# Fitting an antibody to a PRD domain-containing protein

How can an antibody cover the greasy side chains of a helical surface while satisfying the polar groups of the loops beside them? That is the problem at this site on a PRD domain-containing protein from Erysipelotrichaceae. Nothing here was assayed: structures and effects on binding are all model predictions.

Target sequence: MLKERMDILQQASVISQEVSDYVKQVIDLLEPSFSEKESGMEMFTTHLAMATQRIINQDEVEQLDEAIWNDVLKSPCYDLAEQTFITIEEMAPCKFPEGEKRFLMMHLCNLHQ

Starting antibody Fv: VH: QVQLVQSGAEVKKPGSSVKVSCKASGGTLRRSIVSWVRQAPGQGLEWMGWILPALDFSNYAQKFQGRVIITADESSNTAYMELNSLKSEDTAVYYCAKFPVRSSGTSESPSGNALDIWGQGTMVTVSS VL: DIVLTQTPLSLPVSLGDQASISCRSSQSLLDSDSINRFHWYLQKPGQSPKLLIYKVSNRFSGVPDRFSGSGSGTDFTLKISRVEAEDLGVYFCSQVMFGGKRTFGAGTKLELK

The two are predicted to dock like this:
Amino acid sequence: MLKERMDILQQASVISQEVSDYVKQVIDLLEPSFSEKESGMEMFTTHLAMATQRIINQDEVEQLDEAIWNDVLKSPCYDLAEQTFITIEEMAPCKFPEGEKRFLMMHLCNLHQ
Amino acid sequence: QVQLVQSGAEVKKPGSSVKVSCKASGGTLRRSIVSWVRQAPGQGLEWMGWILPALDFSNYAQKFQGRVIITADESSNTAYMELNSLKSEDTAVYYCAKFPVRSSGTSESPSGNALDIWGQGTMVTVSS
Amino acid sequence: DIVLTQTPLSLPVSLGDQASISCRSSQSLLDSDSINRFHWYLQKPGQSPKLLIYKVSNRFSGVPDRFSGSGSGTDFTLKISRVEAEDLGVYFCSQVMFGGKRTFGAGTKLELK
Repeated sequence: MLKERMDILQQASVISQEVSDYVKQVIDLLEPSFSEKESGMEMFTTHLAMATQRIINQDEVEQLDEAIWNDVLKSPCYDLAEQTFITIEEMAPCKFPEGEKRFLMMHLCNLHQ
Repeated sequence: QVQLVQSGAEVKKPGSSVKVSCKASGGTLRRSIVSWVRQAPGQGLEWMGWILPALDFSNYAQKFQGRVIITADESSNTAYMELNSLKSEDTAVYYCAKFPVRSSGTSESPSGNALDIWGQGTMVTVSS
Repeated sequence: DIVLTQTPLSLPVSLGDQASISCRSSQSLLDSDSINRFHWYLQKPGQSPKLLIYKVSNRFSGVPDRFSGSGSGTDFTLKISRVEAEDLGVYFCSQVMFGGKRTFGAGTKLELK
């Protein structure tokens, strides 16, 4: 299911083969820990694919609402989510700017809850 | 054979909203990516955004971000485009158009993401 | 955004003429997967646009073999070997790069002299 979603995004030219392969590796890494969080994993992996492609394209990124980001910073899952983010970023074909990191951190905090 | 049938023409006042429907027959929208494209009188084609109903995911052209909402209802096999805060320059024919996606195991659509099926168009006139 | 420039904007012909329409992209359309996602559409008077040629040179179902497409990267051409009355209308080139965003050329009106 998660990897099938990446194939569909690639058919739409939303993401490249390189981005699809990267996200599929992240799916393999995270799925054992989040097997009961299918909806959250769908949202996270889709956002990861989109963010990675935007960064490669040098496209604009919408900024996360500051109030929402403040809630993310107060999450009891923040430190776990940040460790996951660091691992994912080290695998990535690009570095994630702060604006993209914030959206991904929101989804990762939701996954770790 | 898949066909797309759109809702009828509309006349709207500036500042109002319009919601155009696009119903598929002969196939499911779930295995399609649906784009919305408009054409002002005497002008070319302008892409507005798309929806991938299988993923409940939509993306919008920058120009329309914040004014357009594209949705789909799988139970009625219908996609929708809602454009808010209408202006006279929004007077146009609005088309829905689609291409199919394959199930997992492939990275290429049959027509290479070209819009292979188009609706008949919906004229939206915005006038005072 | 990628700008597609069509030339000419108006192409008057006699029936039986050969016709040639050019489309130039502001940047290369050969993506990192080595694919040109470049397409041609025909809009006949009073009708919706219809797909004519996809991925540069592939004729869509029902399109006569008098239509041919060619090009790569930034320069693309549509040729009609012998214009027929049913070929009259406006031809649009189009592209989709990663991110799934589409743009169109301004159109070329094929019309009788």

Numbering is sequential along each chain. Each variant is built on, and compared with, the running best.

## Light-chain D33W

What follows when tryptophan replaces this CDR-L1 aspartate?

The replacement is predicted to be damaging. Aspartate touches target Q17 and hydrogen-bonds to its backbone. Tryptophan reaches target Q17 and E18 but loses that bond, probably a poor trade on so polar a surface.

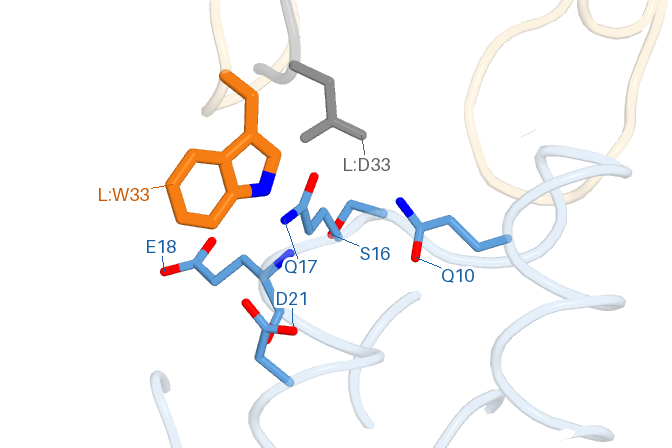
Light-chain D33W near target Q17 and E18, with the old side chain gray, the new one orange and target residues blue. Dashes in these pictures mark polar contacts in a single prediction; only those that persist from model to model count as bonds in the text.

## Heavy-chain L55F and light-chain G100F

How do phenylalanines fare in CDR-H2 and CDR-L3?

The calculation strongly disfavors the pair. Heavy-chain F55 adds target I8 to leucine's contacts with target R5 and L9. Light-chain F100 meets target V14 but loses glycine's backbone hydrogen bond to target S13. The ring may displace the loop, though neither replacement is isolated.

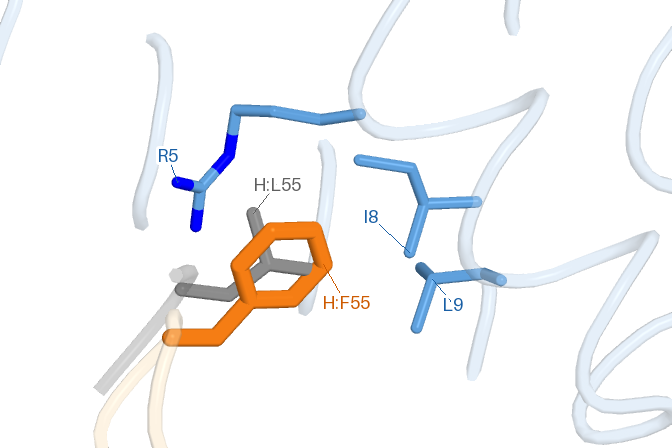
Heavy-chain L55F beside target R5, I8 and L9.

## Light-chain F98Y and G100A

What does adding a hydroxyl and a methyl to CDR-L3 do?

This variant is predicted to be advantageous and becomes the running best. Tyrosine preserves phenylalanine's contacts with target S13, I15, S16 and Q53, and its backbone hydrogen bond to target N57. Alanine keeps the bond to target S13 and adds contact with target V14, suggesting that a methyl fits without disturbing the backbone.

Light-chain K101 also gains a salt bridge to target D59, while light-chain D33 loses its hydrogen bond. The credit cannot be divided between the replacements.

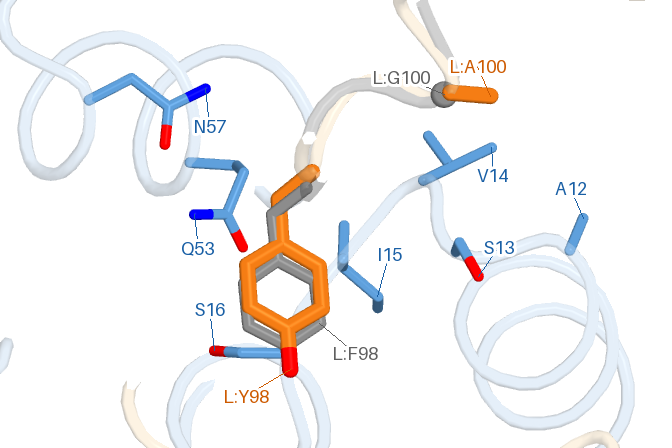
Light-chain F98Y and G100A with target S13, V14, I15, S16, Q53 and N57.

## Heavy-chain T106S and light-chain Y98N

What comes of smaller polar residues in CDR-H3 and CDR-L3?

A strongly deleterious effect is predicted. Heavy-chain S106 retains threonine's backbone hydrogen bond to target Q11. Light-chain N98 still bonds to target N57 but no longer covers target S13 or Q53. Losing the ring's broad surface is the likelier cause, although the replacements come together.

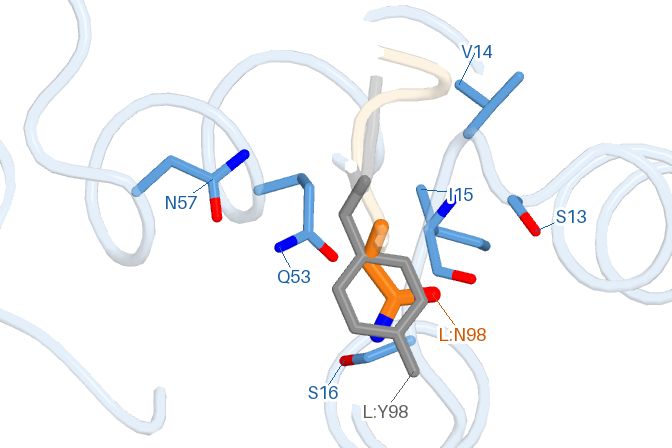
Light-chain Y98N near target S13, I15, S16, Q53 and N57.

## Heavy-chain S104D

How does a negative charge here in CDR-H3 affect the design?

It is predicted to be neutral. Serine only grazes target Q11, and aspartate has no stable contact, so the charge probably sits in solvent.

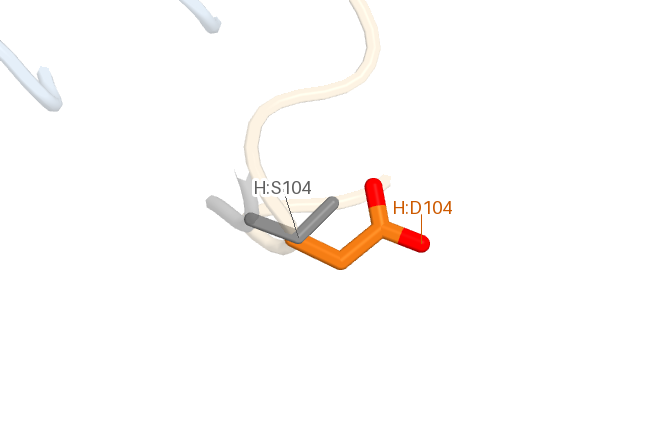
Heavy-chain S104D, with no target residue close enough to draw.

## Heavy-chain L55V

What happens when this CDR-H2 leucine is shortened?

Valine is predicted to be tolerated, with no gain, so leucine stays. Leucine lies against target R5, I8 and L9 in the running best. Valine touches only target R5 but adds a backbone hydrogen bond to it, perhaps offsetting the lost hydrophobic contact.

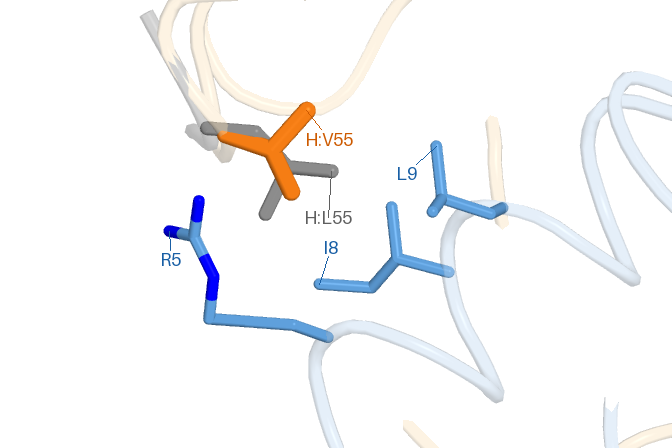
Heavy-chain L55V beside target R5, I8 and L9.

## Heavy-chain L52G

What if this CDR-H2 side chain is removed?

Removal is disfavored by the calculation. Leucine rests against target I8, whereas glycine makes no lasting contact, and the salt bridge from light-chain K101 to target D59 disappears too. Glycine may leave a cavity or loosen the loop.

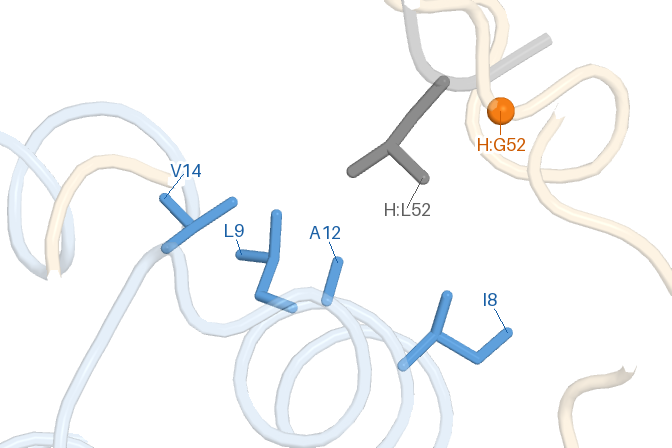
Heavy-chain L52G near target I8, L9, A12 and V14.

## Heavy-chain G112S and light-chain G99D

How does the design respond when glycines in CDR-H3 and CDR-L3 gain side chains?

The combination is predicted to be severely damaging. Heavy-chain position 112 merely shifts its faint contact from target S13 to Q11. Light-chain D99 keeps glycine's backbone bonds to target S13 and V14 but brings a negative charge near target D59, and light-chain Y98 loses its bond to target N57. Repulsion is a plausible cause, though it is not tested alone.

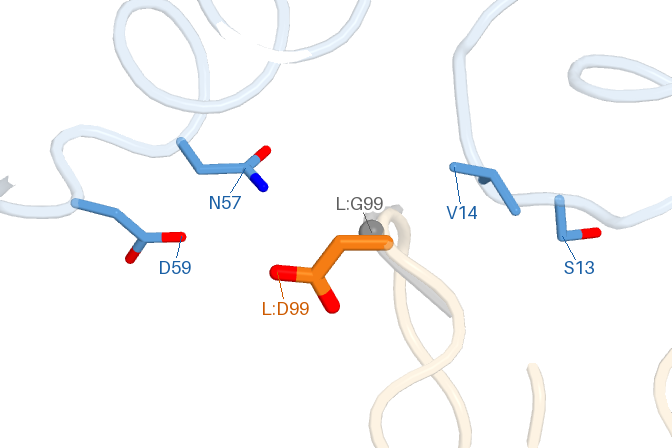
Light-chain G99D with target S13, V14, N57 and D59.

## Heavy-chain F57L

How does leucine compare with phenylalanine here in CDR-H2?

Leucine is predicted to be beneficial and joins the running best. It retains the ring's contacts with target T46 and M50 but drops target H47, while heavy-chain L52 loses touch with target I8. A flexible aliphatic side chain may fit better against methionine, but the contacts alone do not explain the gain.

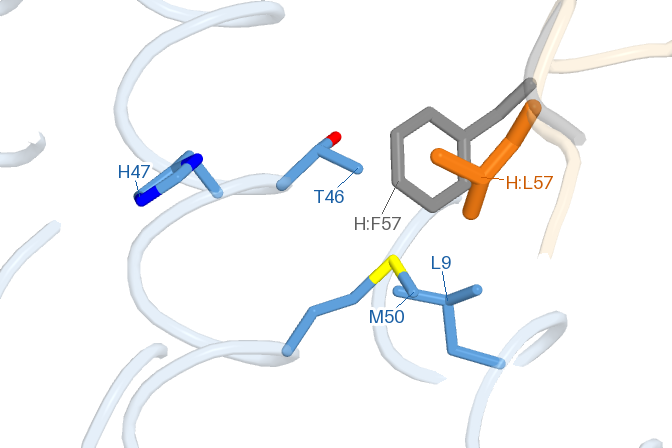
Heavy-chain F57L near target T46, H47 and M50.

## Heavy-chain R31N and E108N

What is the effect of removing charges from CDR-H1 and CDR-H3?

The calculation finds little difference, and the running best stands. Arginine only brushes target I8, and glutamate target Q11 and S13. Neither asparagine makes steady contact, suggesting that both positions are peripheral.

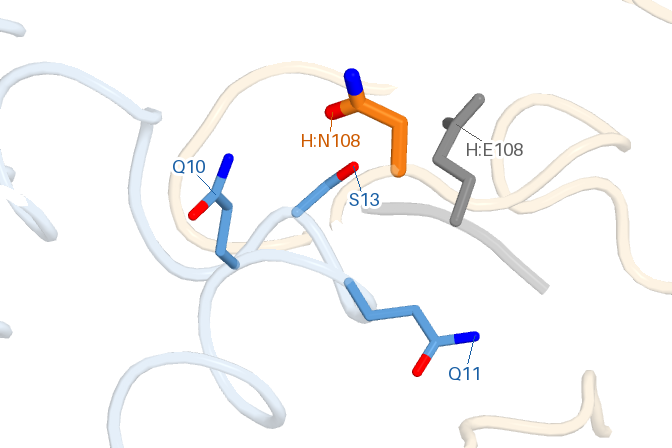
Heavy-chain E108N near target Q10, Q11 and S13.

## Heavy-chain G105S and T106A

What does exchanging these small CDR-H3 residues do?

The pair is predicted to be neutral and is not kept. The old residues skim target D7 and Q11, respectively. Serine now makes a backbone hydrogen bond to target Q11 and alanine touches target D7, so this stretch seems to have several comparable arrangements.

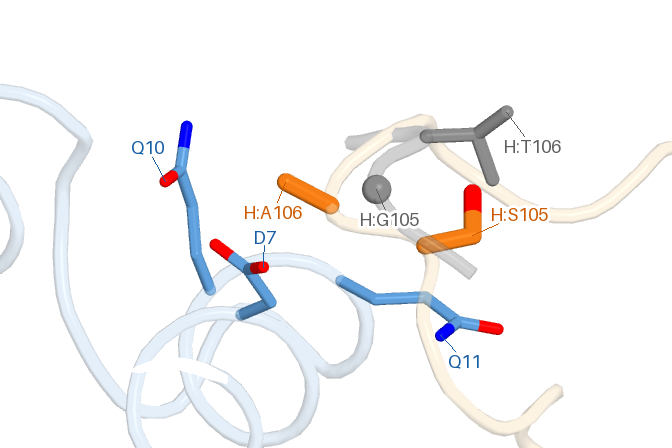
Heavy-chain G105S and T106A beside target D7, Q10 and Q11.

## Heavy-chain R31H and N59S

How do histidine in CDR-H1 and serine in CDR-H2 fare?

Both together are predicted to be tolerated but bring no advance. Marginal contacts with target I8 and M50, respectively, vanish, while heavy-chain S107 gains contact with target Q10 and a backbone bond to target Q11. These small shifts may balance.

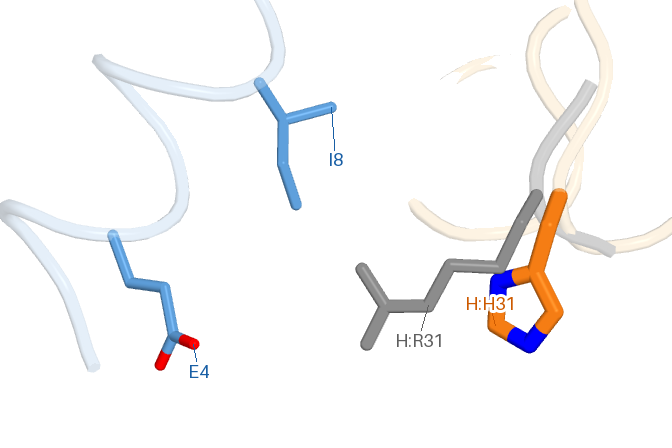
Heavy-chain R31H near target E4 and I8.

## Heavy-chain V101S and light-chain A100F

What results from a polar residue in CDR-H3 and a ring in CDR-L3?

This variant is heavily disfavored, and the model cannot place the antibody reliably. In the running best, valine covers target I8, Q11 and A12, while alanine bonds to target S13 and touches target V14. The new contacts are unknown, but phenylalanine at light-chain position 100 again accompanies a large predicted loss, hinting at limited room. Losing valine's hydrophobic surface could also contribute.

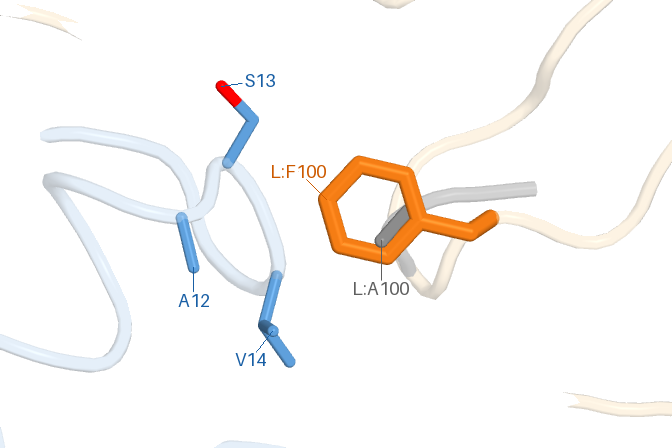
Light-chain A100F with target A12, S13 and V14.

## Heavy-chain F99A and L115F

What happens when CDR-H3 loses a ring at one end and gains one at the other?

The calculation favors this pair, which is carried forward. Alanine gives up phenylalanine's contact with target A12, and neither residue at heavy-chain position 115 steadily touches the target. However, heavy-chain L52 now reaches target A12, and heavy-chain W50 reaches target M50. Repacking within the antibody may seat CDR-H2 better, though neither replacement can be credited alone.

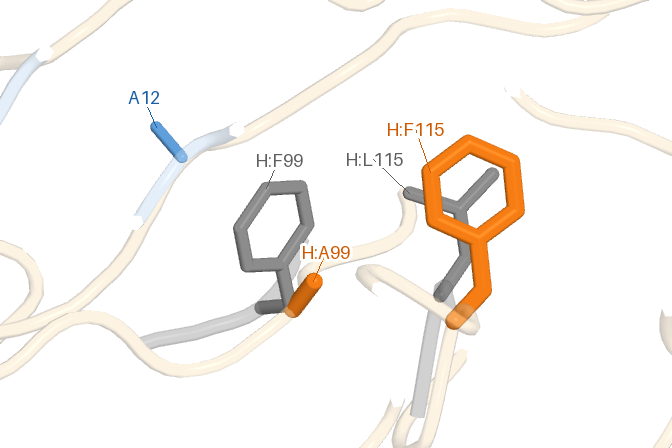
Heavy-chain F99A and L115F with target A12.

## Heavy-chain L52F and light-chain Y98Q

How do a ring in CDR-H2 and an amide in CDR-L3 combine?

Together they are predicted to be highly deleterious. Heavy-chain F52 touches target I8 but loses target A12, as do heavy-chain I33 and V101. Light-chain Q98 gains a hydrogen bond to the backbone of target S16 yet surrenders tyrosine's contacts with target S13, I15 and Q53. Lost packing probably outweighs the new bond, and either replacement could be responsible.

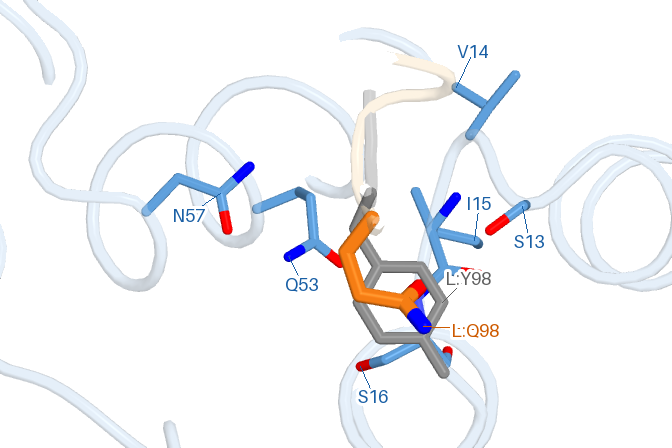
Light-chain Y98Q near target S13, I15, S16, Q53 and N57.

## The resulting design

The best design carries light-chain F98Y and G100A with heavy-chain F57L, F99A and L115F. It is predicted to bind far better than the start, with a confidently modelled interface.

Its sequence: VH: QVQLVQSGAEVKKPGSSVKVSCKASGGTLRRSIVSWVRQAPGQGLEWMGWILPALDLSNYAQKFQGRVIITADESSNTAYMELNSLKSEDTAVYYCAKAPVRSSGTSESPSGNAFDIWGQGTMVTVSS VL: DIVLTQTPLSLPVSLGDQASISCRSSQSLLDSDSINRFHWYLQKPGQSPKLLIYKVSNRFSGVPDRFSGSGSGTDFTLKISRVEAEDLGVYFCSQVMYGAKRTFGAGTKLELK

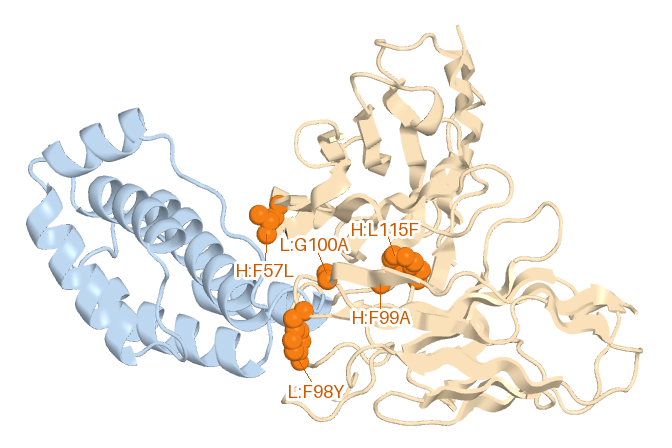
The final complex, with the target pale blue, the antibody pale orange and side chains that differ from the start as orange spheres.

## What this target wants

The predictions favor hydrophobic cover for the target's helices: leucine at heavy-chain 52 against target I8 and A12, leucine or valine at heavy-chain 55 near target R5, and leucine at heavy-chain 57 against target T46 and M50. Heavy-chain I33, W50 and V101 complete this surface, with alanine at heavy-chain 99 favored in partnership with F115.

Along target S13 to S16, they favor an aromatic residue at light-chain 98, then glycine and alanine, whose backbones bond to the target loop. Light-chain K101 complements target D59. Heavy-chain 31 and 104 to 106 appear permissive.

The predictions argue against tryptophan at light-chain 33 and glycine at heavy-chain 52. On the less direct evidence of paired replacements, they also discourage amides at light-chain 98, an acid at light-chain 99 and a bulky ring at light-chain 100.